Design review of a minibinder against a Lactobacillus DUF2087 domain-containing protein

Target sequence: MGNQMMENKEIIARYLDNNGVVKTWPAKAKKRLLILQYLATKFEPTKKYSEQEVNLILMKYISDYVTRRRDLVENHLLSRTDDGRTYWLNTDASSSKN

Starting binder, 80 residues: QSQQQKEEEIKKLEKMIEAIIEKIRQILEENPGISEQLRQLFERFKDNFEMNPDDLEAMKSIFRMAKLLLQMVMEEAQQQ

Backbone model:
Amino acid sequence: MGNQMMENKEIIARYLDNNGVVKTWPAKAKKRLLILQYLATKFEPTKKYSEQEVNLILMKYISDYVTRRRDLVENHLLSRTDDGRTYWLNTDASSSKN
Amino acid sequence: QSQQQKEEEIKKLEKMIEAIIEKIRQILEENPGISEQLRQLFERFKDNFEMNPDDLEAMKSIFRMAKLLLQMVMEEAQQQ
Repeated sequence: MGNQMMENKEIIARYLDNNGVVKTWPAKAKKRLLILQYLATKFEPTKKYSEQEVNLILMKYISDYVTRRRDLVENHLLSRTDDGRTYWLNTDASSSKN
Repeated sequence: QSQQQKEEEIKKLEKMIEAIIEKIRQILEENPGISEQLRQLFERFKDNFEMNPDDLEAMKSIFRMAKLLLQMVMEEAQQQ
């Protein structure tokens, strides 16, 4: 019942520096997912981003932003068009389309 | 031979990125009014480049970011 963002940051704190920058990419998948969820919090709901805008946001917090951007999409935290030109935060059912 | 071509492309990208980094550094030094946010973004970019991955796709992404950062820095400098 606690705030998921606050609990996730406490769990991953040893992988962050004092400015919230990821210093270590952990080996365990559970920790990796928590870091990806932390990175997802840096995106505004319903805003659309280009690839470079996503990279600009990610590089504030992690150095390996190319791989992490792919991870965010593969873990359904970001969505993107097939051509990779547009990204957005995958936050709720209202962003579903068929 | 395609592995050799990939290594040569990485070396070219590294040199181009290094040149862009030096250019950005000079502009930031010459223009104290450029934002702290952009300066911090440049520091993170340099940290990423210093990890210097041997992945061509990562290096291409770093190069695209270098060009974008240079454009952003030049635009703020022109507003001075």

The site was mostly helical, with the target's hydrophobic Leu56, Met59 and Tyr65 set among polar residues and a short loop from Ile62 to Asp64. From the binder's second helix, Leu41, Arg44 and Phe45 gathered around target Met59, while Asn48 lay against target Tyr65. From its third helix, Met65 and Leu68 covered target Leu56, and Arg64 formed a salt bridge with target Glu51. All structures and outcomes were computed, and none was confirmed by experiment.

1. With alanine in place of the binder's Ser61, predicted binding got worse. This third-helix serine had only grazed target Asn55, Val66 and Arg69, yet the variant could not be placed reliably. The hydroxyl probably suited those largely polar surroundings.

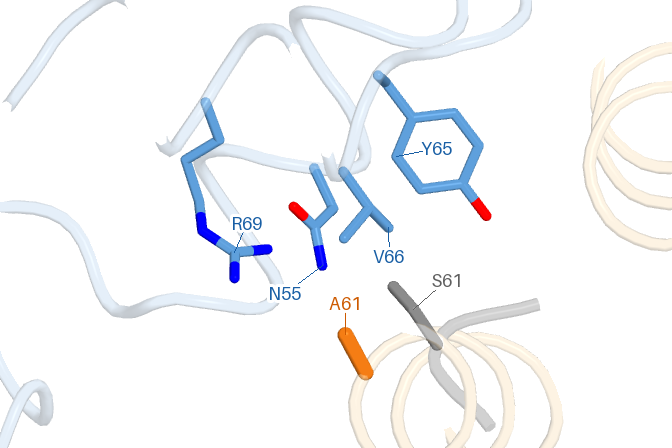
Alanine in place of Ser61, with the old side chain gray, the new one orange, and target Asn55, Tyr65, Val66 and Arg69 blue. Only one of the repeated predictions is pictured each time, with dashes for its possible hydrogen bonds; the text follows the consensus of the predictions, so the two can differ.

2. Computationally, the binder with glutamine in place of Asn48 bound comparably to the starting design. The longer amide kept the contact with target Tyr65 and also reached Met59, without evident benefit, so asparagine stayed.

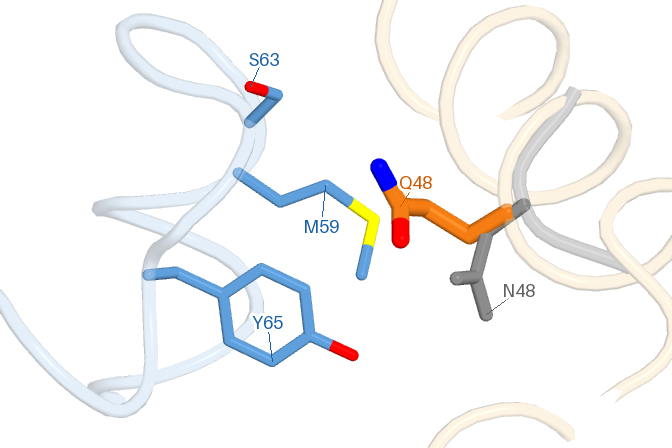
Glutamine in place of Asn48 near target Met59, Ser63 and Tyr65, with the old binder overlaid on the new pose.

3. Glutamine in place of the binder's Ile62 seemed not to matter for predicted binding. This third-helix position appeared peripheral, since isoleucine had skimmed target Tyr65 and glutamine merely brushed Val66. The substitution was not kept.

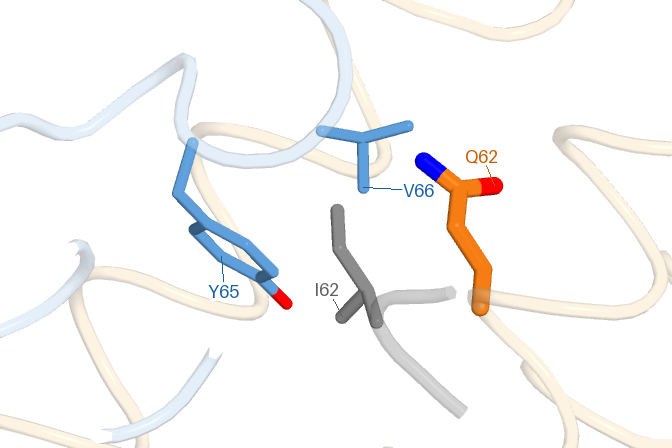
Glutamine in place of binder Ile62, beside target Tyr65 and Val66.

4. When glutamate stood in place of Met65, modelled binding weakened. Methionine had rested on target Asn55, Leu56 and Met59, and the variant had no dependable pose. Glutamate may have held its charge where it found too little compensation for leaving water.

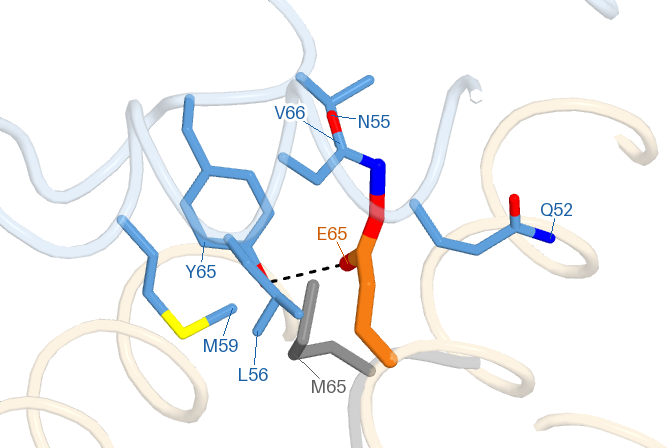
Glutamate in place of Met65, facing target Asn55, Leu56, Met59 and Tyr65.

5. The binder with glutamine in place of Arg44 was predicted to bind less well than the starting design. Arginine had lain along target Val21, Met59 and Lys60 and hydrogen-bonded to the Lys60 backbone. The variant's placement was uncertain, perhaps because the shorter side chain could not do both jobs.

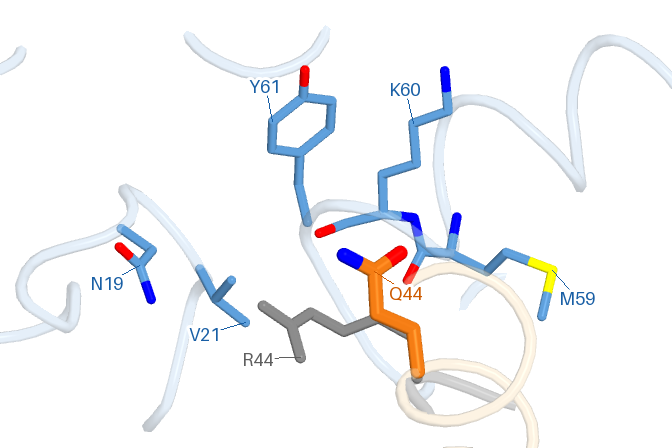
Glutamine in place of Arg44, overlaid on the earlier pose near target Val21, Met59 and Lys60.

6. Alanines in place of both Asn48 and Leu68 seemed to hurt predicted binding. The original side chains had met target Tyr65 and the Gln52–Leu56 patch, respectively. Trimming both left no convincing complex, and neither substitution could be blamed alone.

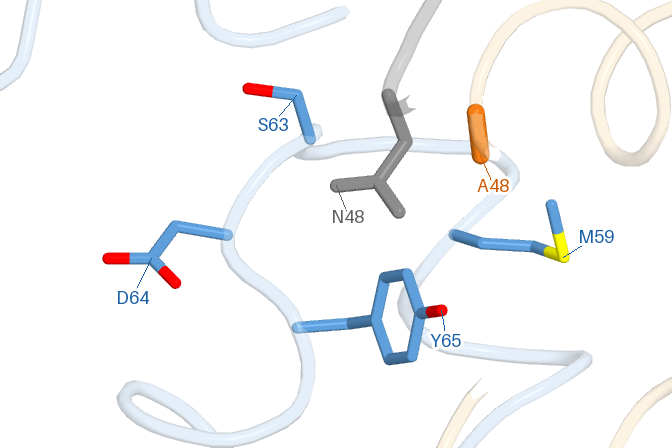
Alanine in place of Asn48, near target Met59, Ser63, Asp64 and Tyr65.

7. With methionine in place of Leu41, predicted binding got better. Leucine had touched target Leu56, Met59 and Lys60, and methionine kept the latter two. Binder Arg44 also gained contact with target Ser63, and binder Leu69 with target Met59. The flexible, unbranched chain may have let the helices settle more favorably. This became the best design so far.

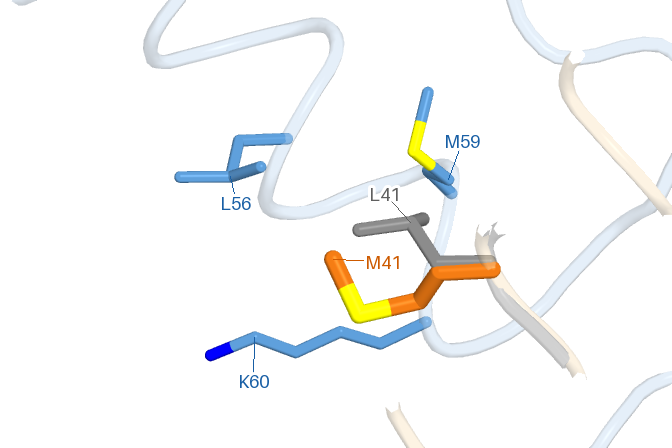
Methionine in place of Leu41 near target Leu56, Met59 and Lys60, with the old binder overlaid on the new pose.

8. Computationally, alanine in place of Leu68 compared unfavorably with the best design so far. Leucine had leaned on target Leu56, and no reliable pose emerged without it. A methyl group was probably too small to cover that hydrophobic surface.

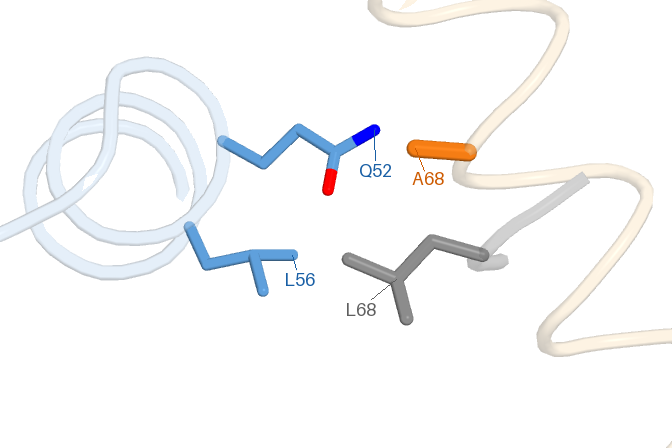
Alanine in place of Leu68, opposite target Gln52 and Leu56.

9. Phenylalanine in place of Asn48 seemed to hurt predicted binding severely. Asparagine had fitted against target Tyr65 and Val66, whereas the variant could not be positioned with confidence. Since glutamine had been tolerated earlier, the ring's bulk or the missing amide was the likelier cause than length alone.

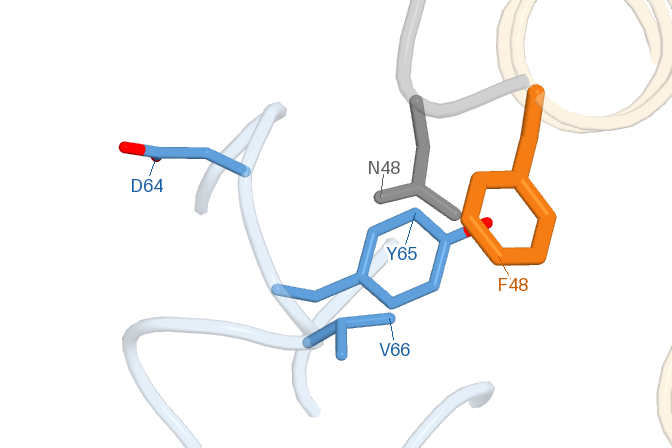
Phenylalanine in place of Asn48, beside target Asp64, Tyr65 and Val66.

10. When it came to valine in place of Leu68, modelled binding declined. Valine lost target Leu56 and only grazed Gln52, while binder Leu69 left target Met59. New contacts from binder Asn48 to target Asp64 and Tyr65, and from binder Asp55 to target Arg70, did not compensate. As with alanine, reach seemed to be lacking.

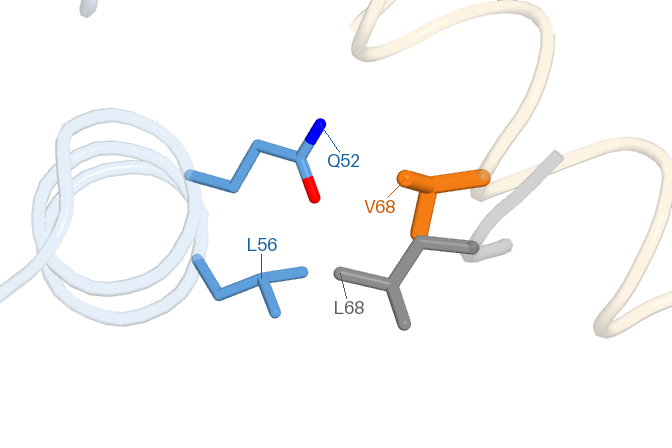
Valine in place of Leu68, opposite target Gln52 and Leu56.

11. The binder with serine in place of Met41 was computed to bind far less well than the best design so far. Methionine had covered target Met59 and Lys60, and the variant found no clear pose. Small, polar serine presumably could not supply the nonpolar surface of either leucine or methionine.

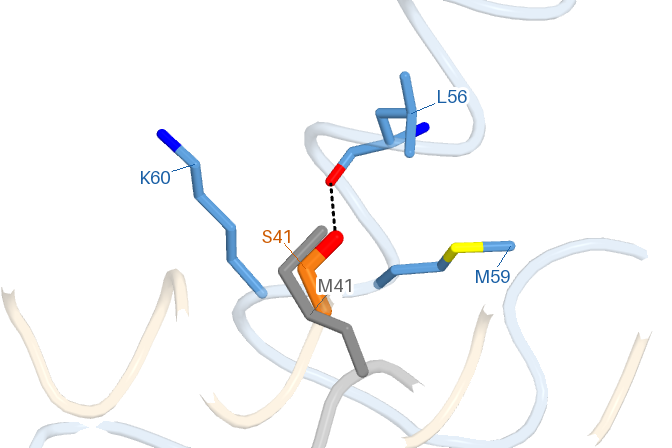
Serine in place of Met41, near target Leu56, Met59 and Lys60.

12. Alanine in place of Arg64, together with aspartate in place of Met65, seemed to help predicted binding greatly. Ala64 gave up the salt bridge to target Glu51 but still touched Gln52. Asp65 dropped methionine's contacts with target Gln52 and Leu56, stayed against Asn55 and Met59, and hydrogen-bonded to Asn55 and Tyr65. Binder Arg44 and Phe45 also gained packing. The short carboxylate may have met those donors better than glutamate could, although the backgrounds differed and neither substitution was made alone. Both were carried forward.

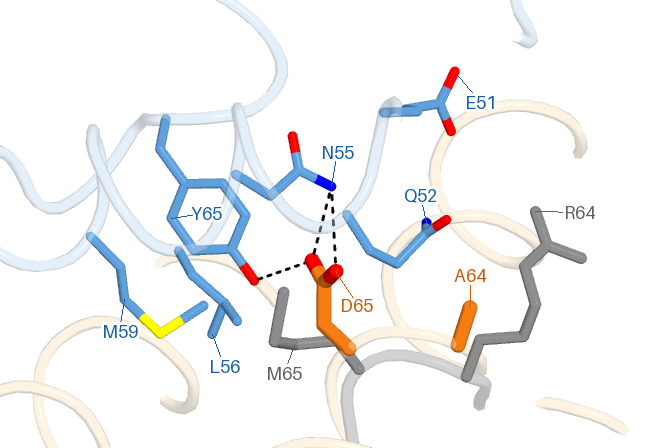
Alanine in place of Arg64 and aspartate in place of Met65, with target Glu51, Gln52, Asn55, Met59 and Tyr65.

13. With proline in place of Met51 and arginine in place of Asp65, predicted binding got much worse. Met51, in the second helix, had touched target Asp64, and Asp65 had bonded to target Asn55 and Tyr65. No trustworthy pose remained. Proline could have distorted the helix, and arginine's side chain could not accept those hydrogen bonds, but the effects were not separable.

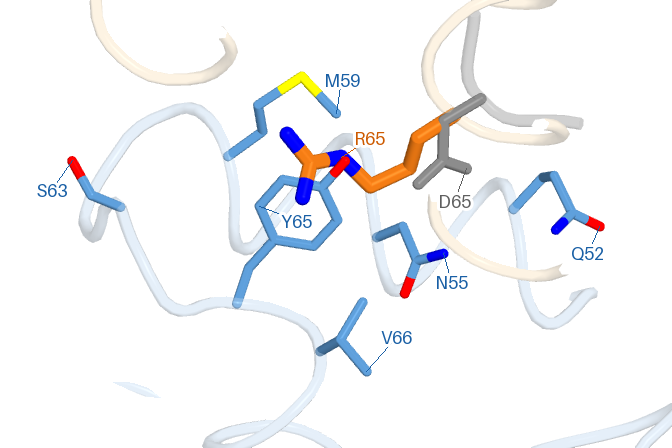
Arginine in place of Asp65, overlaid on the earlier pose near target Asn55, Met59 and Tyr65.

14. Computationally, the binder with proline in place of Gln3 bound far more poorly than the best design so far. Neither residue at this first-helix position made lasting contact with the target, yet binder Phe45 and Asp65 lost target Met59, and binder Asp47 lost target Ser63. The contacts did not explain this indirect effect.

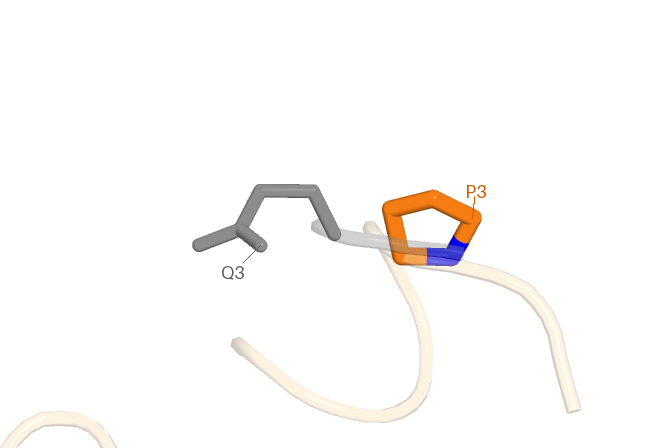
Proline in place of Gln3, with no target residue near enough to draw.

15. Histidine in place of Asn52 seemed to help predicted binding. In the loop between the binder's second and third helices, asparagine had only brushed target Val66 and Thr67. Histidine lay against Val66 and hydrogen-bonded to target Asp64, which binder Asn48 no longer touched. Its ring plausibly offered both a donor and a packing surface. This became the best design so far.

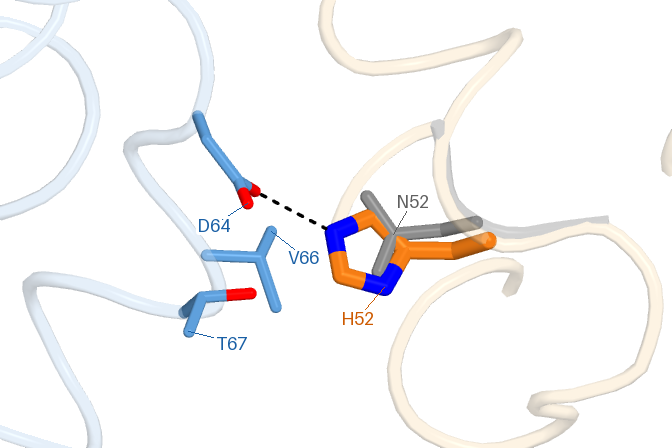
Histidine in place of Asn52, beside target Asp64, Val66 and Thr67.

16. When glycine stood in place of Asp65, modelled binding fell sharply. The hydrogen bonds to target Asn55 and Tyr65 vanished, as did the packing against Met59. A backbone hydrogen bond to target Gln52 and a bond from binder His52 to target Thr67 did not make up the loss. Aspartate's side chain appeared important, though glycine may also have loosened the helix.

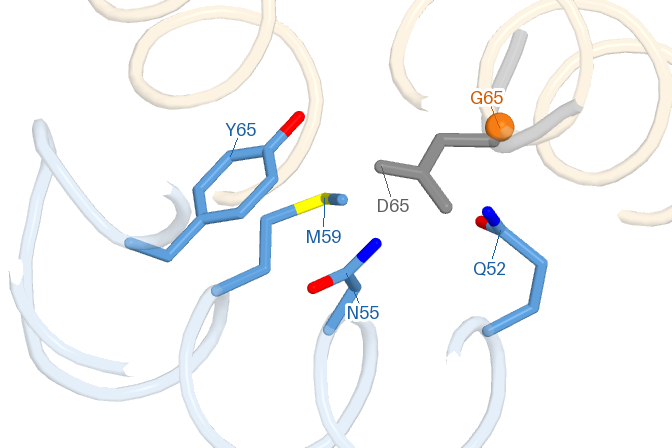
Glycine in place of Asp65, facing target Gln52, Asn55, Met59 and Tyr65.

17. The binder with asparagine in place of Asp55 was predicted to bind less well than the best design so far. This loop aspartate had formed a salt bridge with target Arg70, whereas the similarly sized amide had no steady partner, which pointed to charge. Elsewhere, binder Gln37 and Met41 gained contacts while Arg44 and Asp47 lost some.

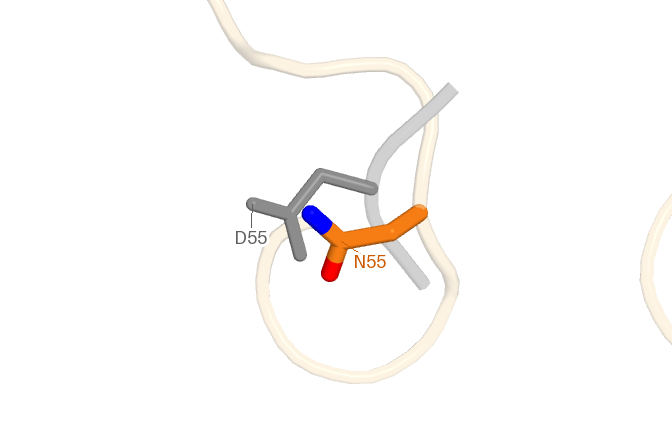
Asparagine in place of Asp55, with the old binder overlaid on the new pose and no target residue close enough to draw.

18. Threonine in place of Asp55 seemed to hurt predicted binding. The bridge to target Arg70 was again lost, and binder Arg44 no longer packed against target Val21, Met59 and Ile62, although binder Gln37 and Met41 made the same gains. A second neutral replacement strengthened the case for a negative charge here.

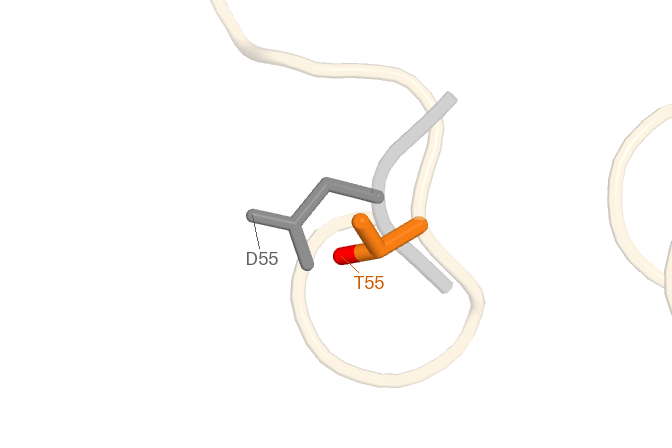
Threonine in place of Asp55, with the old binder overlaid on the new pose and no target residue close enough to draw.

The best design overall was variant 15, which carried Met41, His52, Ala64 and Asp65. Its interface was modelled with confidence, and it was predicted to bind far better than the starting design.

Final sequence: QSQQQKEEEIKKLEKMIEAIIEKIRQILEENPGISEQLRQMFERFKDNFEMHPDDLEAMKSIFADAKLLLQMVMEEAQQQ

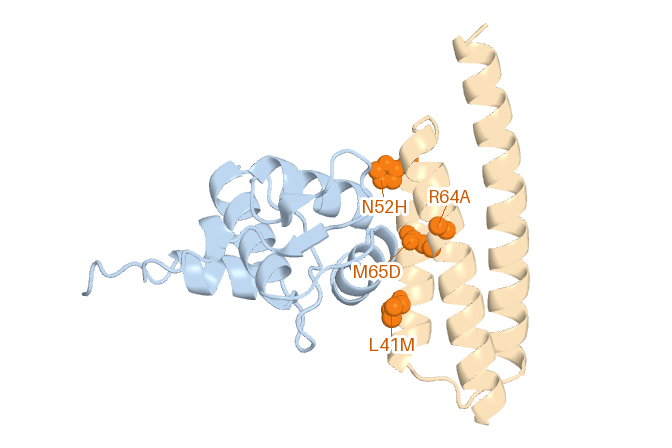
The final complex, with the target pale blue, the binder pale orange and the substituted side chains as orange spheres.

Taken together, the predictions favored nonpolar cover over the target's Leu56 and Met59: methionine at binder position 41 and leucine at 68, accompanied by Phe45 and Met72, which were never varied. They also favored arginine at 44, long enough to pack and to hydrogen-bond to the target backbone.

Around that patch, they favored closely fitted polar groups. These were aspartate at 65 for target Asn55 and Tyr65, introduced alongside alanine at 64, histidine at 52 for target Asp64 and Val66, and a negative charge at 55 for target Arg70. In the final model, binder Ser61 hydrogen-bonded to target Glu51, Asn55 and Arg69, and binder Asn48 to the backbone of target Tyr65 and Val66, consistent with a preference for a hydroxyl and an amide there.

The predictions disfavored smaller side chains at binder positions 41, 44 and 68, a bulky aromatic at 48, neutral residues at 55, alanine at 61, and glutamate or glycine at 65. Both variants that put proline into a helix fared far worse, although one also carried arginine at 65.